# Improving a Minibinder Against Phosphoglycolate Phosphatase, Swap by Swap

The target is phosphoglycolate phosphatase from an unclassified Desulfobacterales bacterium.

Target sequence: MKDIKVVVFDCDGVLFNTDRANRAYYNAVLRRLGKPEITAEQFAFVHMHAVAVSMRYLFPDDLEHQAAERFRREMDYRPFVQEMEMEPGLIPLLSRLRPRYKTAIATNRTDTMDTVIKAHGLTDYFDLVICARDVVNPKPHPEPLQKILTYFHTDPRQTVYVGDSDVDARTAEGAGVFFVAYKNAALSADYHLNRMEDLEAILNGTPMHAD

Starting binder sequence: QSPRFESEEDRRAYEASRELEEFMAEFRRREGEASDAVLERAASSDPGDDGGLSEEEARRYVEFARDFFRRRR

Modelled complex:
Amino acid sequence: MKDIKVVVFDCDGVLFNTDRANRAYYNAVLRRLGKPEITAEQFAFVHMHAVAVSMRYLFPDDLEHQAAERFRREMDYRPFVQEMEMEPGLIPLLSRLRPRYKTAIATNRTDTMDTVIKAHGLTDYFDLVICARDVVNPKPHPEPLQKILTYFHTDPRQTVYVGDSDVDARTAEGAGVFFVAYKNAALSADYHLNRMEDLEAILNGTPMHAD
Amino acid sequence: QSPRFESEEDRRAYEASRELEEFMAEFRRREGEASDAVLERAASSDPGDDGGLSEEEARRYVEFARDFFRRRR
């Protein structure tokens, strides 16, 4: 990797660990309906799936599902945003990268990204944030990354995308940008990263593991 | 052949990711090319985002997932 100018991050699973926030979220719904706390098996499923799928999974009975959805729609999401845990070393890394590198977010979040950024003090650390609402075709379509490339007038081969999922890997491939897999050894990637602080070495052209 | 892990939590995360990839591959194989849109909408970590699946799509997906994981236990 050589002459990198733009670093793009996914949000969930990359900038933040969401385990505690998601546990708290689903436990609030389960508790409201008099159900036991989420089990490890249940959490593994819901943590990796959209809320509509997760709610049907947790509440297969139609009457309970309807009641749970009614409560969920009325819940205030702000306390759960505060439960999101920023990945260690993130802000020091962003401080070192800027302004030499342009920094951006590409996320399939729709309405909550501004709240997350403000709640966690990230307002000054990103030059551009592309949410699902900012594109016609969200990830895994390359459009979010293509929009970022256009904004910065940058070559795909001068751009790195840091993600944690197959959706991210496919997005990067479609856009022709370098892909760094964060804490997910199962993904095919140009580089693998387990600690946020090690990203700078990758960007500076220090060889690391590929794939 | 599992990678080395710094913690039990990291090992669990790796195993869960592999199992999800296997699930998604099986779902795609059985549901065809239309499954990409369903998989995209079904796989989200943002609880504030509805994902946009119809009730019938969500039911079918959940039934497939329960059957998939049951066979592996």
């Amino acid at each position: 990797m050589k002459d990198i100018k733009v670093v793009v991050f996914d949000c969930d699973g990359v900038l933040f660990n969401t385990d505690r926030a998601n546990r708290a979220y689903y436990n609030a719904v389960l508790r409201r309906l008099g159900k036991p706390e989420i089990t490890a098996e249940q959490f593994a499923f819901v943590h990796m799936h959209a809320v509509a799928v997760s709610m049907r999974y947790l509440f297969p009975d139609d009457l309970e599902h309807q009641a749970a959805e009614r409560f969920r729609r009325e819940m205030d999401y702000r306390p759960f945003v505060q439960e999101m845990e920023m990945e260690p070393g993130l802000i020091p890394l962003l401080s070192r990268l800027r302004p030499r590198y342009k920094t951006a977010i590409a996320t399939n979040r729709t309405d909550t990204m501004d709240t997350v950024i403000k709640a966690h003090g990230l307002t000054d650390y990103f030059d551009l944030v592309i949410c699902a609402r900012d594109v016609v075709n969200p990830k895994p379509h390359p459009e979010p990354l293509q929009k970022i490339l256009t904004y910065f007038h940058t070559d795909p081969r001068q751009t790195v995308y840091v993600g944690d999922s197959d959706v991210d890997a496919r997005t990067a491939e479609g856009a022709g940008v370098f892909f760094v897999a964060y804490k997910n050894a199962a993904l095919s990637a140009d580089y693998h990263l387990n600690r946020m602080e090690d990203l700078e070495a990758i960007l500076n052209g220090t060889p690391m593991h590929a794939d | 052949q599992s990678p080395r892990f710094e913690s039990e939590e990291d090992r669990r995360a790796y195993e869960a990711s592999r199992e999800l990839e296997e699930f998604m591959a099986e779902f795609r194989r059985r549901e065809g090319e239309a499954s990409d849109a369903v998989l995209e909408r079904a796989a989200s970590s943002d609880p504030g985002d509805d994902g946009g699946l119809s009730e019938e799509e969500a039911r079918r997906y959940v039934e497939f997932a329960r059957d998939f994981f049951r066979r592996r236990r």

Every structure and every binding outcome described here was computed by a model; none has been tested in the laboratory.

## Helix 3 and the loop before it

Trial 1 combined Y61F and V62Q in the starting binder, which was the first working design. The predicted affinity for the target was lower than the working design's, so neither swap was kept. Both positions sit on the binder's helix 3. Y61 had rested against the target's F45, H49 and V53 and hydrogen bonded to H49, while V62 had nestled among the target's V53, R56 and Y57. The variant's modelled pose was too uncertain to show what replaced those contacts. Phenylalanine lacks the hydroxyl of tyrosine, and glutamine puts a polar group where an oily one had been; either could plausibly have hurt, and the pair cannot be separated.

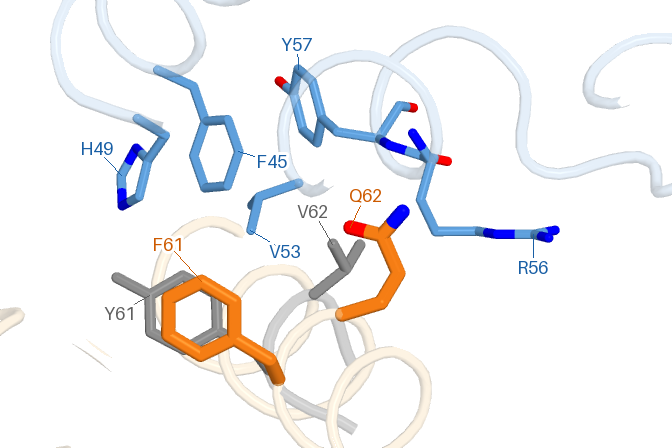
Close-up of Y61F and V62Q laid onto the earlier design's pose, with the old side chains gray, the new ones orange and the target's F45, H49, V53, R56 and Y57 blue. Dashes in these pictures mark polar contacts in a single prediction; only those that persist from model to model count as bonds in the text.

Trial 2 tested R59Y, also on helix 3. With this swap, the binder was predicted to bind the target about as readily as before, and the working design stayed unchanged. The original R59 formed a salt bridge with the target's D62 but sat close to the like-charged R56. Y59 gave up the salt bridge and lay against R56 instead. Losing one attraction while also removing a repulsion may explain the level result.

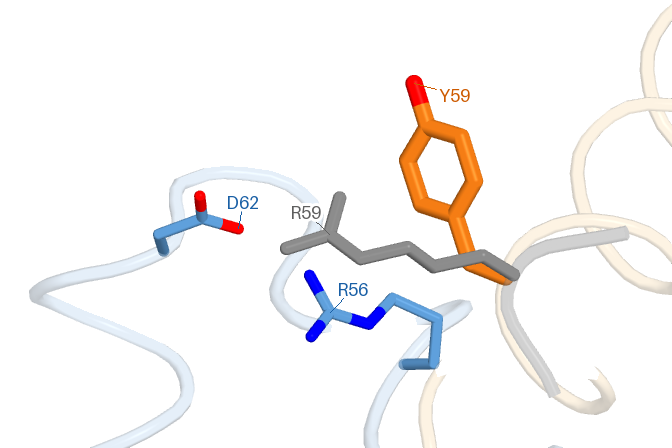
Close-up of R59Y beside the target's R56 and D62.

Trial 3 placed G48D in the loop between helices 2 and 3. The predicted change in binding was an increase, and D48 joined the working design. G48 had made no steady contact with the target. The D48 side chain hydrogen bonded to the backbone of the target's T110, D111 and T112 and to the side chains of T110 and T112, and it lay against R109 and T112. The binder's own backbone at this position also hydrogen bonded to T110. Nearby, the backbone of the binder's S44 gained a hydrogen bond with the backbone of the target's H49. A likely reason for the gain is that aspartate brings a polar, charged group that glycine lacks to a stretch of target able to hydrogen bond with it.

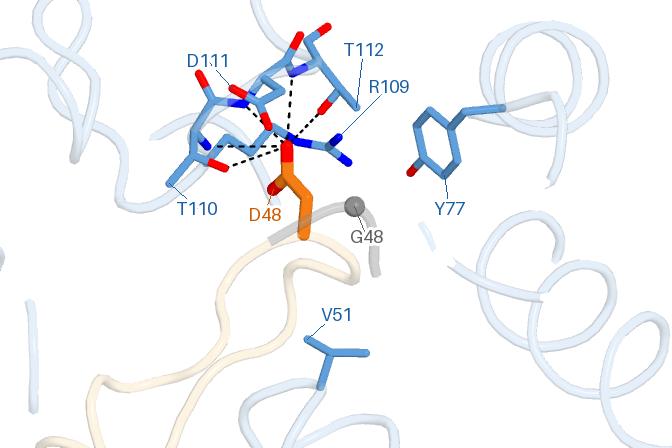
Close-up of G48D near the target's R109, T110, D111 and T112, with V51 and Y77 also drawn.

Trial 4 made A58V on helix 3. The A58V form of the binder was predicted to grip the target more tightly, and it became the working design. A58 had only brushed the target's R56, whereas V58 lay against both A52 and R56. The larger oily side chain probably covers more of the target's surface here.

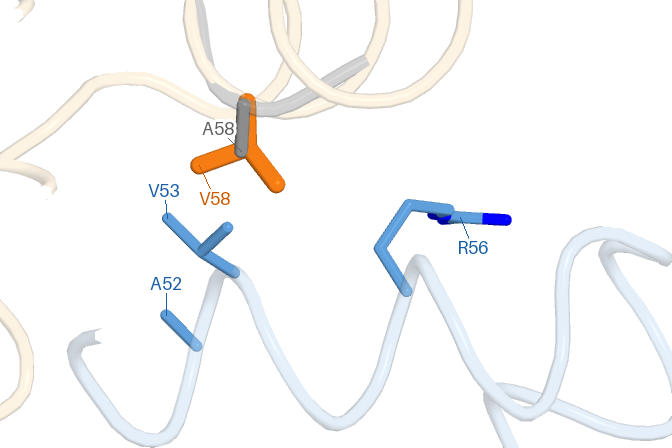
Close-up of A58V beside the target's A52, V53 and R56.

## The loop and its edges

Trial 5 brought together F5I near the start of the chain, A42V at the end of helix 2 and A43G just after it. Within the binder, these changes were predicted to leave affinity for the target about the same, and none was carried forward. Position 5 had no steady contact before or after. V42 kept the backbone hydrogen bond with the target's A50 and added contact with H49 and V53. G43 still only grazed the target's M48, H49 and A50, but no longer reached V167. Elsewhere, the binder's D48 lost its contact with R109. That loss may have offset what V42 gained, though the three swaps cannot be judged separately.

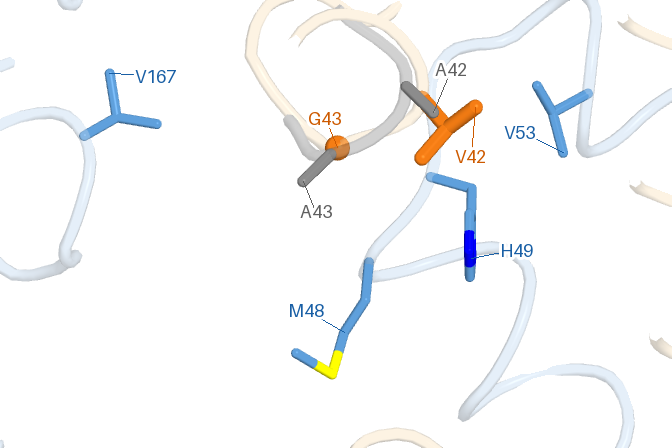
Close-up of A42V and A43G near the target's M48, H49, V53 and V167.

Trial 6 lengthened an acidic side chain in the loop with D50E. The predicted affinity moved up, and E50 entered the working design. In that design, the binder's D50 had made only light contact with the target's A50, V51 and A52. E50 lay against V51 and formed a salt bridge with R72, and the binder's P47 also came to rest against N22. Glutamate keeps the negative charge of aspartate on a longer side chain, which probably helps it pair with R72.

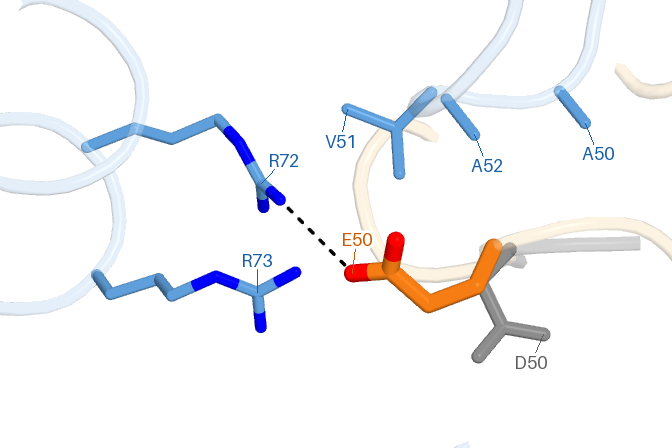
Close-up of D50E with the target's A50, V51, A52, R72 and R73.

Trial 7 paired P47L with G51R, both in the same loop. For this variant, predicted affinity for the target was lower than the working design's, and both swaps were dropped. P47 had touched the target's N22 and Y25; L47 touched those two plus Y26 and V51. G51 had brushed the target's A50, while R51 only grazed N108, A132 and P138. Meanwhile the backbone hydrogen bond between the binder's D49 and the target's V51 disappeared, and the binder's R28 came close to the like-charged R170. Those side effects may outweigh the extra contact from leucine, but the trial does not show which swap was responsible.

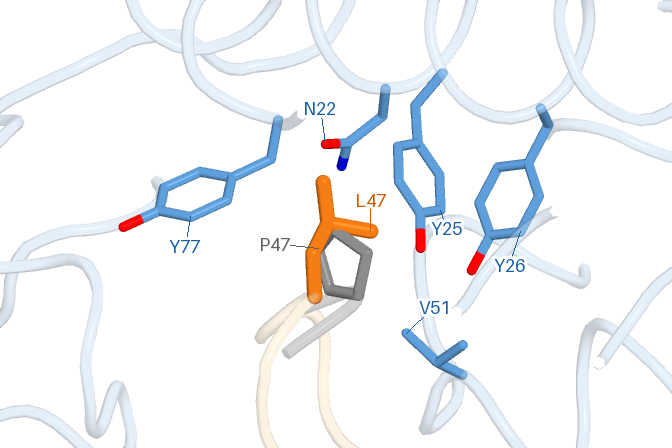
Close-up of P47L near the target's N22, Y25, Y26 and V51, with Y77 also drawn.

## Across the three helices

Trial 8 introduced A16R on helix 1. Carrying this swap, the binder was predicted to bind the target about as well as before, so the working design kept A16. The alanine had rested against the target's A40; the arginine rested against A44 instead. One small contact had been exchanged for another, which fits the lack of change.

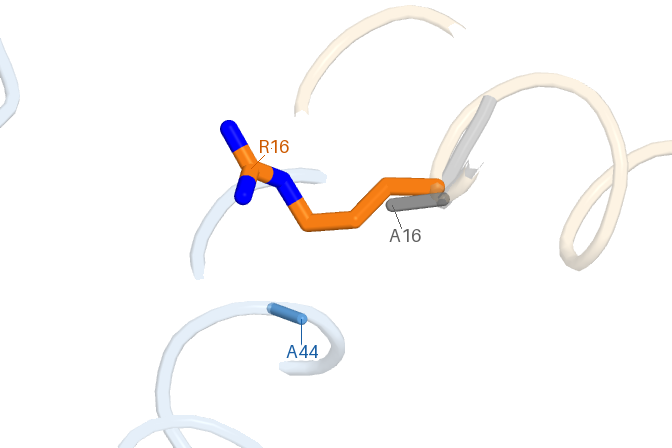
Close-up of A16R beside the target's A44, with the old binder laid onto the new pose.

Trial 9 returned to helix 3 with V62L. The predicted binding change was a decrease, and V62 was retained. L62 kept the valine's contacts with the target's V53, R56 and Y57 and added F45. Its neighbours on the binder fared less well: V58 lost A52, A65 lost F45, and R66 lost its hydrogen bond to the backbone of Y57. The bulkier leucine may have disturbed the fit around it.

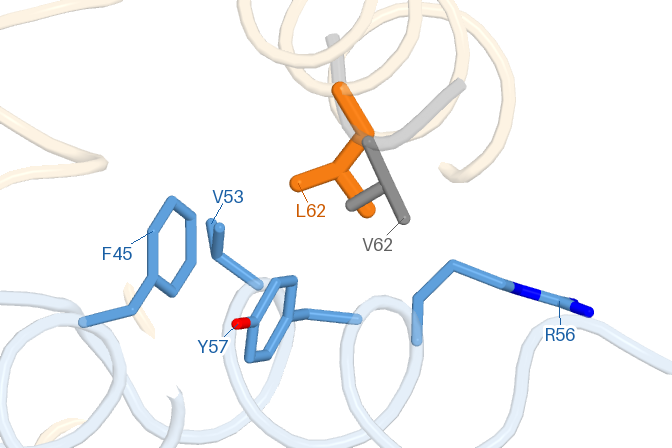
Close-up of V62L among the target's F45, V53, R56 and Y57.

Trial 10 combined D10A on helix 1 with E40D on helix 2. The doubly changed binder was predicted to grip the target about as tightly as before, and neither swap was carried forward. Position 10 made no steady contact in either form. E40 and D40 both lay against the target's P140 and formed a salt bridge with R170. The binder's R73 did lose a salt bridge with the target's E41, with no clear effect on the prediction.

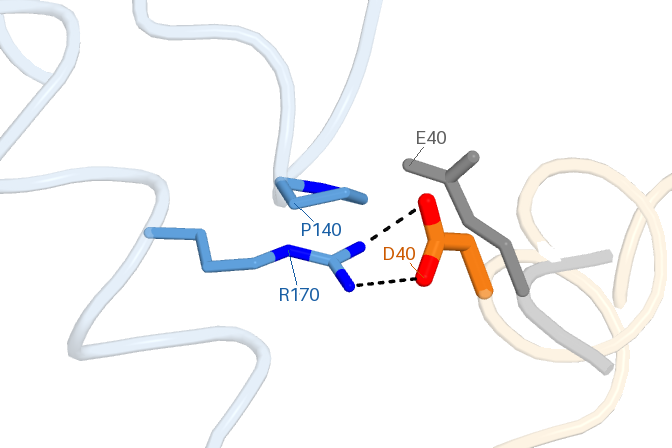
Close-up of E40D beside the target's P140 and R170.

Trial 11 joined D10A, A16R and S17T on helix 1. Within the binder, the three changes together were predicted to increase affinity for the target, and all three entered the working design. A10 lightly touched the target's K183, and R16 moved from A40 to A44 and M48. S17 had only brushed A44, whereas T17 hydrogen bonded to N184 and lay against A186. The binder's E6 also reached N194, and its E9 hydrogen bonded to N17 while sitting close to the like-charged E87. T17's new contacts are a plausible contributor, but S17T was not isolated, so the gain belongs to the set.

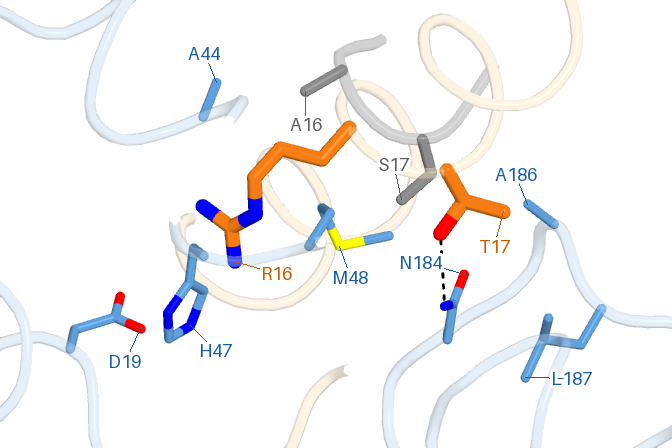
Close-up of A16R and S17T near the target's A44, M48, N184 and A186, with D19, H47 and L187 also drawn and the old binder laid onto the new pose.

## Loop, helix 2 and helix 3 again

Trial 12 replaced an acid in the loop through D46N. The predicted affinity moved down, and D46 stayed. D46 had formed a salt bridge with the target's K139, hydrogen bonded to the backbone of N108 and rested against N108, despite sitting near the like-charged D10 and D12. N46 lay against the target's D12 and R109 instead. Asparagine has no charge with which to form that salt bridge, a likely cost even though the swap also removes the repulsion.

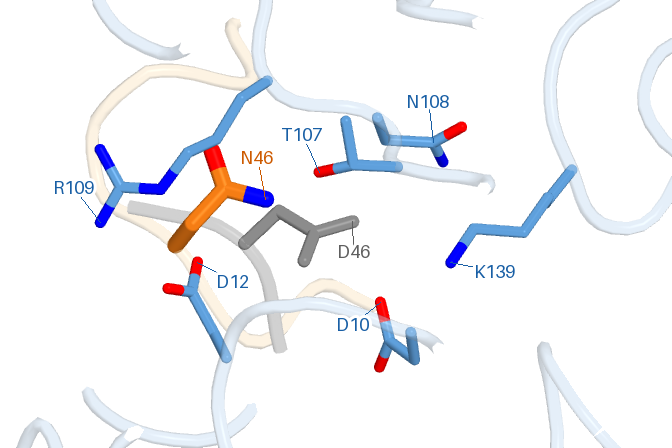
Close-up of D46N near the target's D10, D12, N108, R109 and K139, with T107 also drawn.

Trial 13 tested E40D by itself on helix 2. The predicted affinity for the target was similar to the working design's, and E40 was kept. Both side chains lay against the target's P140, and D40 added a salt bridge with R170. The extra charge pairing brought no clear predicted benefit, and the contacts do not say why.

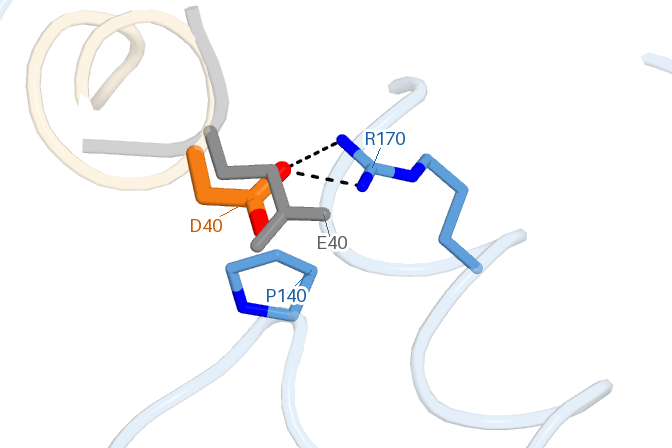
Close-up of E40D beside the target's P140 and R170.

Trial 14 combined E19A on helix 1 with A43P in the loop after helix 2. With both swaps, the binder was predicted to bind the target more readily, and both joined the working design. E19 had merely brushed the target's A44, and A19 made no steady contact. At position 43, alanine and proline alike only skimmed M48, H49, A50 and V167. These contacts do not explain the improvement, nor does the trial show which swap mattered.

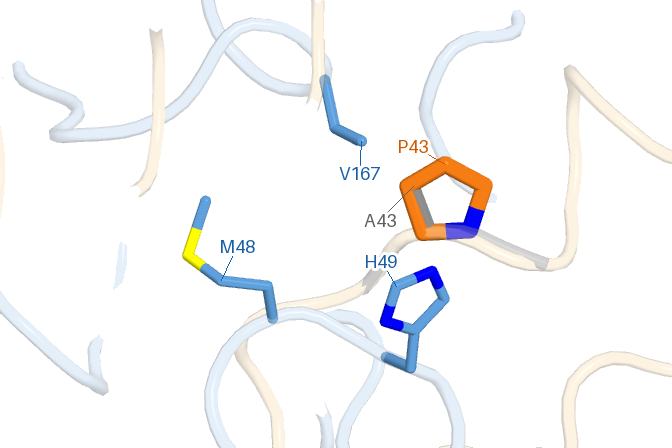
Close-up of A43P near the target's M48, H49 and V167.

Trial 15 repeated D46N in the updated working design. The predicted binding change was essentially none, and D46 was kept. Again the salt bridge with the target's K139 and the hydrogen bond to the backbone of N108 gave way to contacts with D12 and R109. This time the binder's P47 shifted from D12 and R109 to Y25, and V58 gained contact with A52. Those shifts may have helped offset the lost charge pairing, so the value of D46 looks dependent on its surroundings.

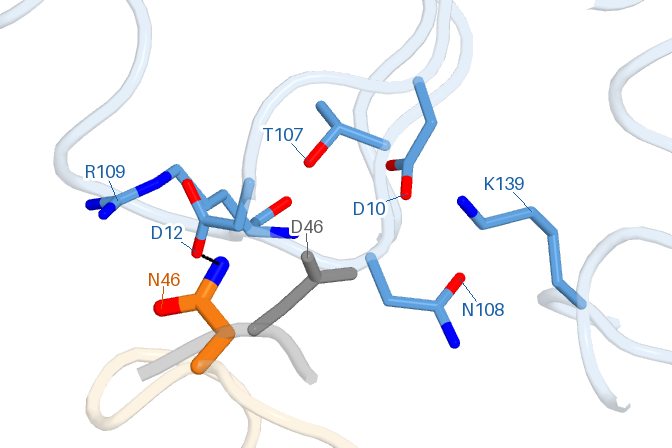
Close-up of D46N in the updated design, near the target's D10, D12, N108, R109 and K139, with T107 also drawn.

Trial 16 put Y61N on helix 3. The Y61N form of the binder was predicted to grip the target far less tightly, and Y61 remained. The tyrosine had rested against the target's H49 and V53 and hydrogen bonded to H49. No trustworthy modelled pose showed what asparagine did in its place. Asparagine is smaller and has no aromatic ring, so losing broad contact with H49 and V53 is a reasonable inference for the large drop.

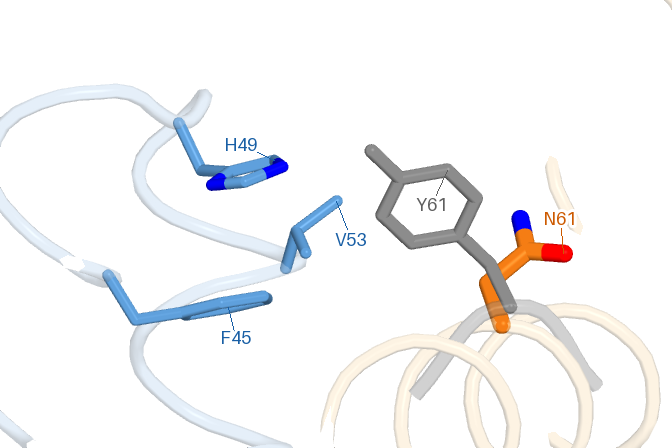
Close-up of Y61N laid onto the earlier design's pose, with the target's F45, H49 and V53.

The best design overall was the working design from trial 14, carrying D10A, A16R, S17T, E19A, A43P, G48D, D50E and A58V. It was predicted to bind far better than the starting binder.

Final binder sequence: QSPRFESEEARRAYERTRALEEFMAEFRRREGEASDAVLERAPSSDPDDEGGLSEEEVRRYVEFARDFFRRRR

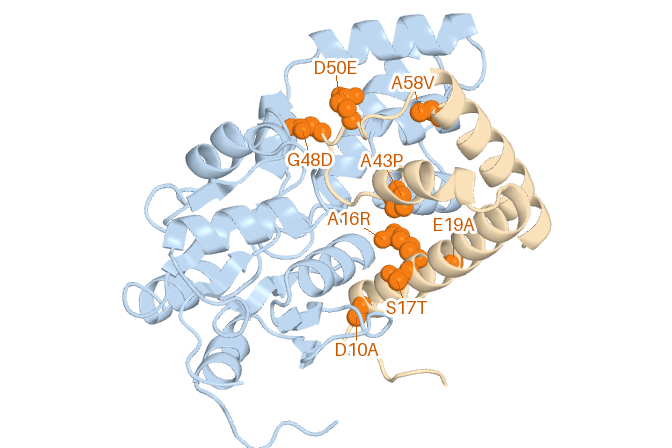
The whole final complex, with the target pale blue, the binder pale orange and the side chains that differ from the start shown as orange spheres.

## What this target wants from a binder

The predictions favor a helix 3 that presents a close-fitting, mostly oily face to the target's F45, H49, V53, R56 and Y57. Position 61 favors tyrosine, which offers both an aromatic ring and a hydrogen bond to H49: asparagine was predicted to be much worse, while phenylalanine was tried only alongside V62Q. Position 62 favors valine, since leucine alone was predicted to weaken binding and glutamine appeared only in a losing pair. Position 58 favors valine over alanine. Position 59 seems tolerant, with arginine and tyrosine predicted to perform alike.

The loop before helix 3 favors acidic side chains, each suited to its own neighbours. Aspartate at 48 meets the target's 110–112 stretch, and glutamate at 50 reaches R72. Aspartate at 46 pairs with K139, though replacing it with asparagine was predicted to be harmful in one background and neutral in another. Changing 47 and 51 together is best avoided on present evidence, without blaming either one.

On helix 1, alanine at 10, arginine at 16 and threonine at 17 are favored as a set. Arginine at 16 alone made no clear difference, and threonine at 17 remains untested by itself. Alanine at 19 and proline at 43 are likewise supported only as a pair. On helix 2, position 40 accepts either glutamate or aspartate.

The broader caution is that more contact does not guarantee a better prediction. Leucine at 62 touched more of the target yet disturbed its neighbours, so a swap is best judged by what the surrounding interface loses as well as by what the new side chain gains.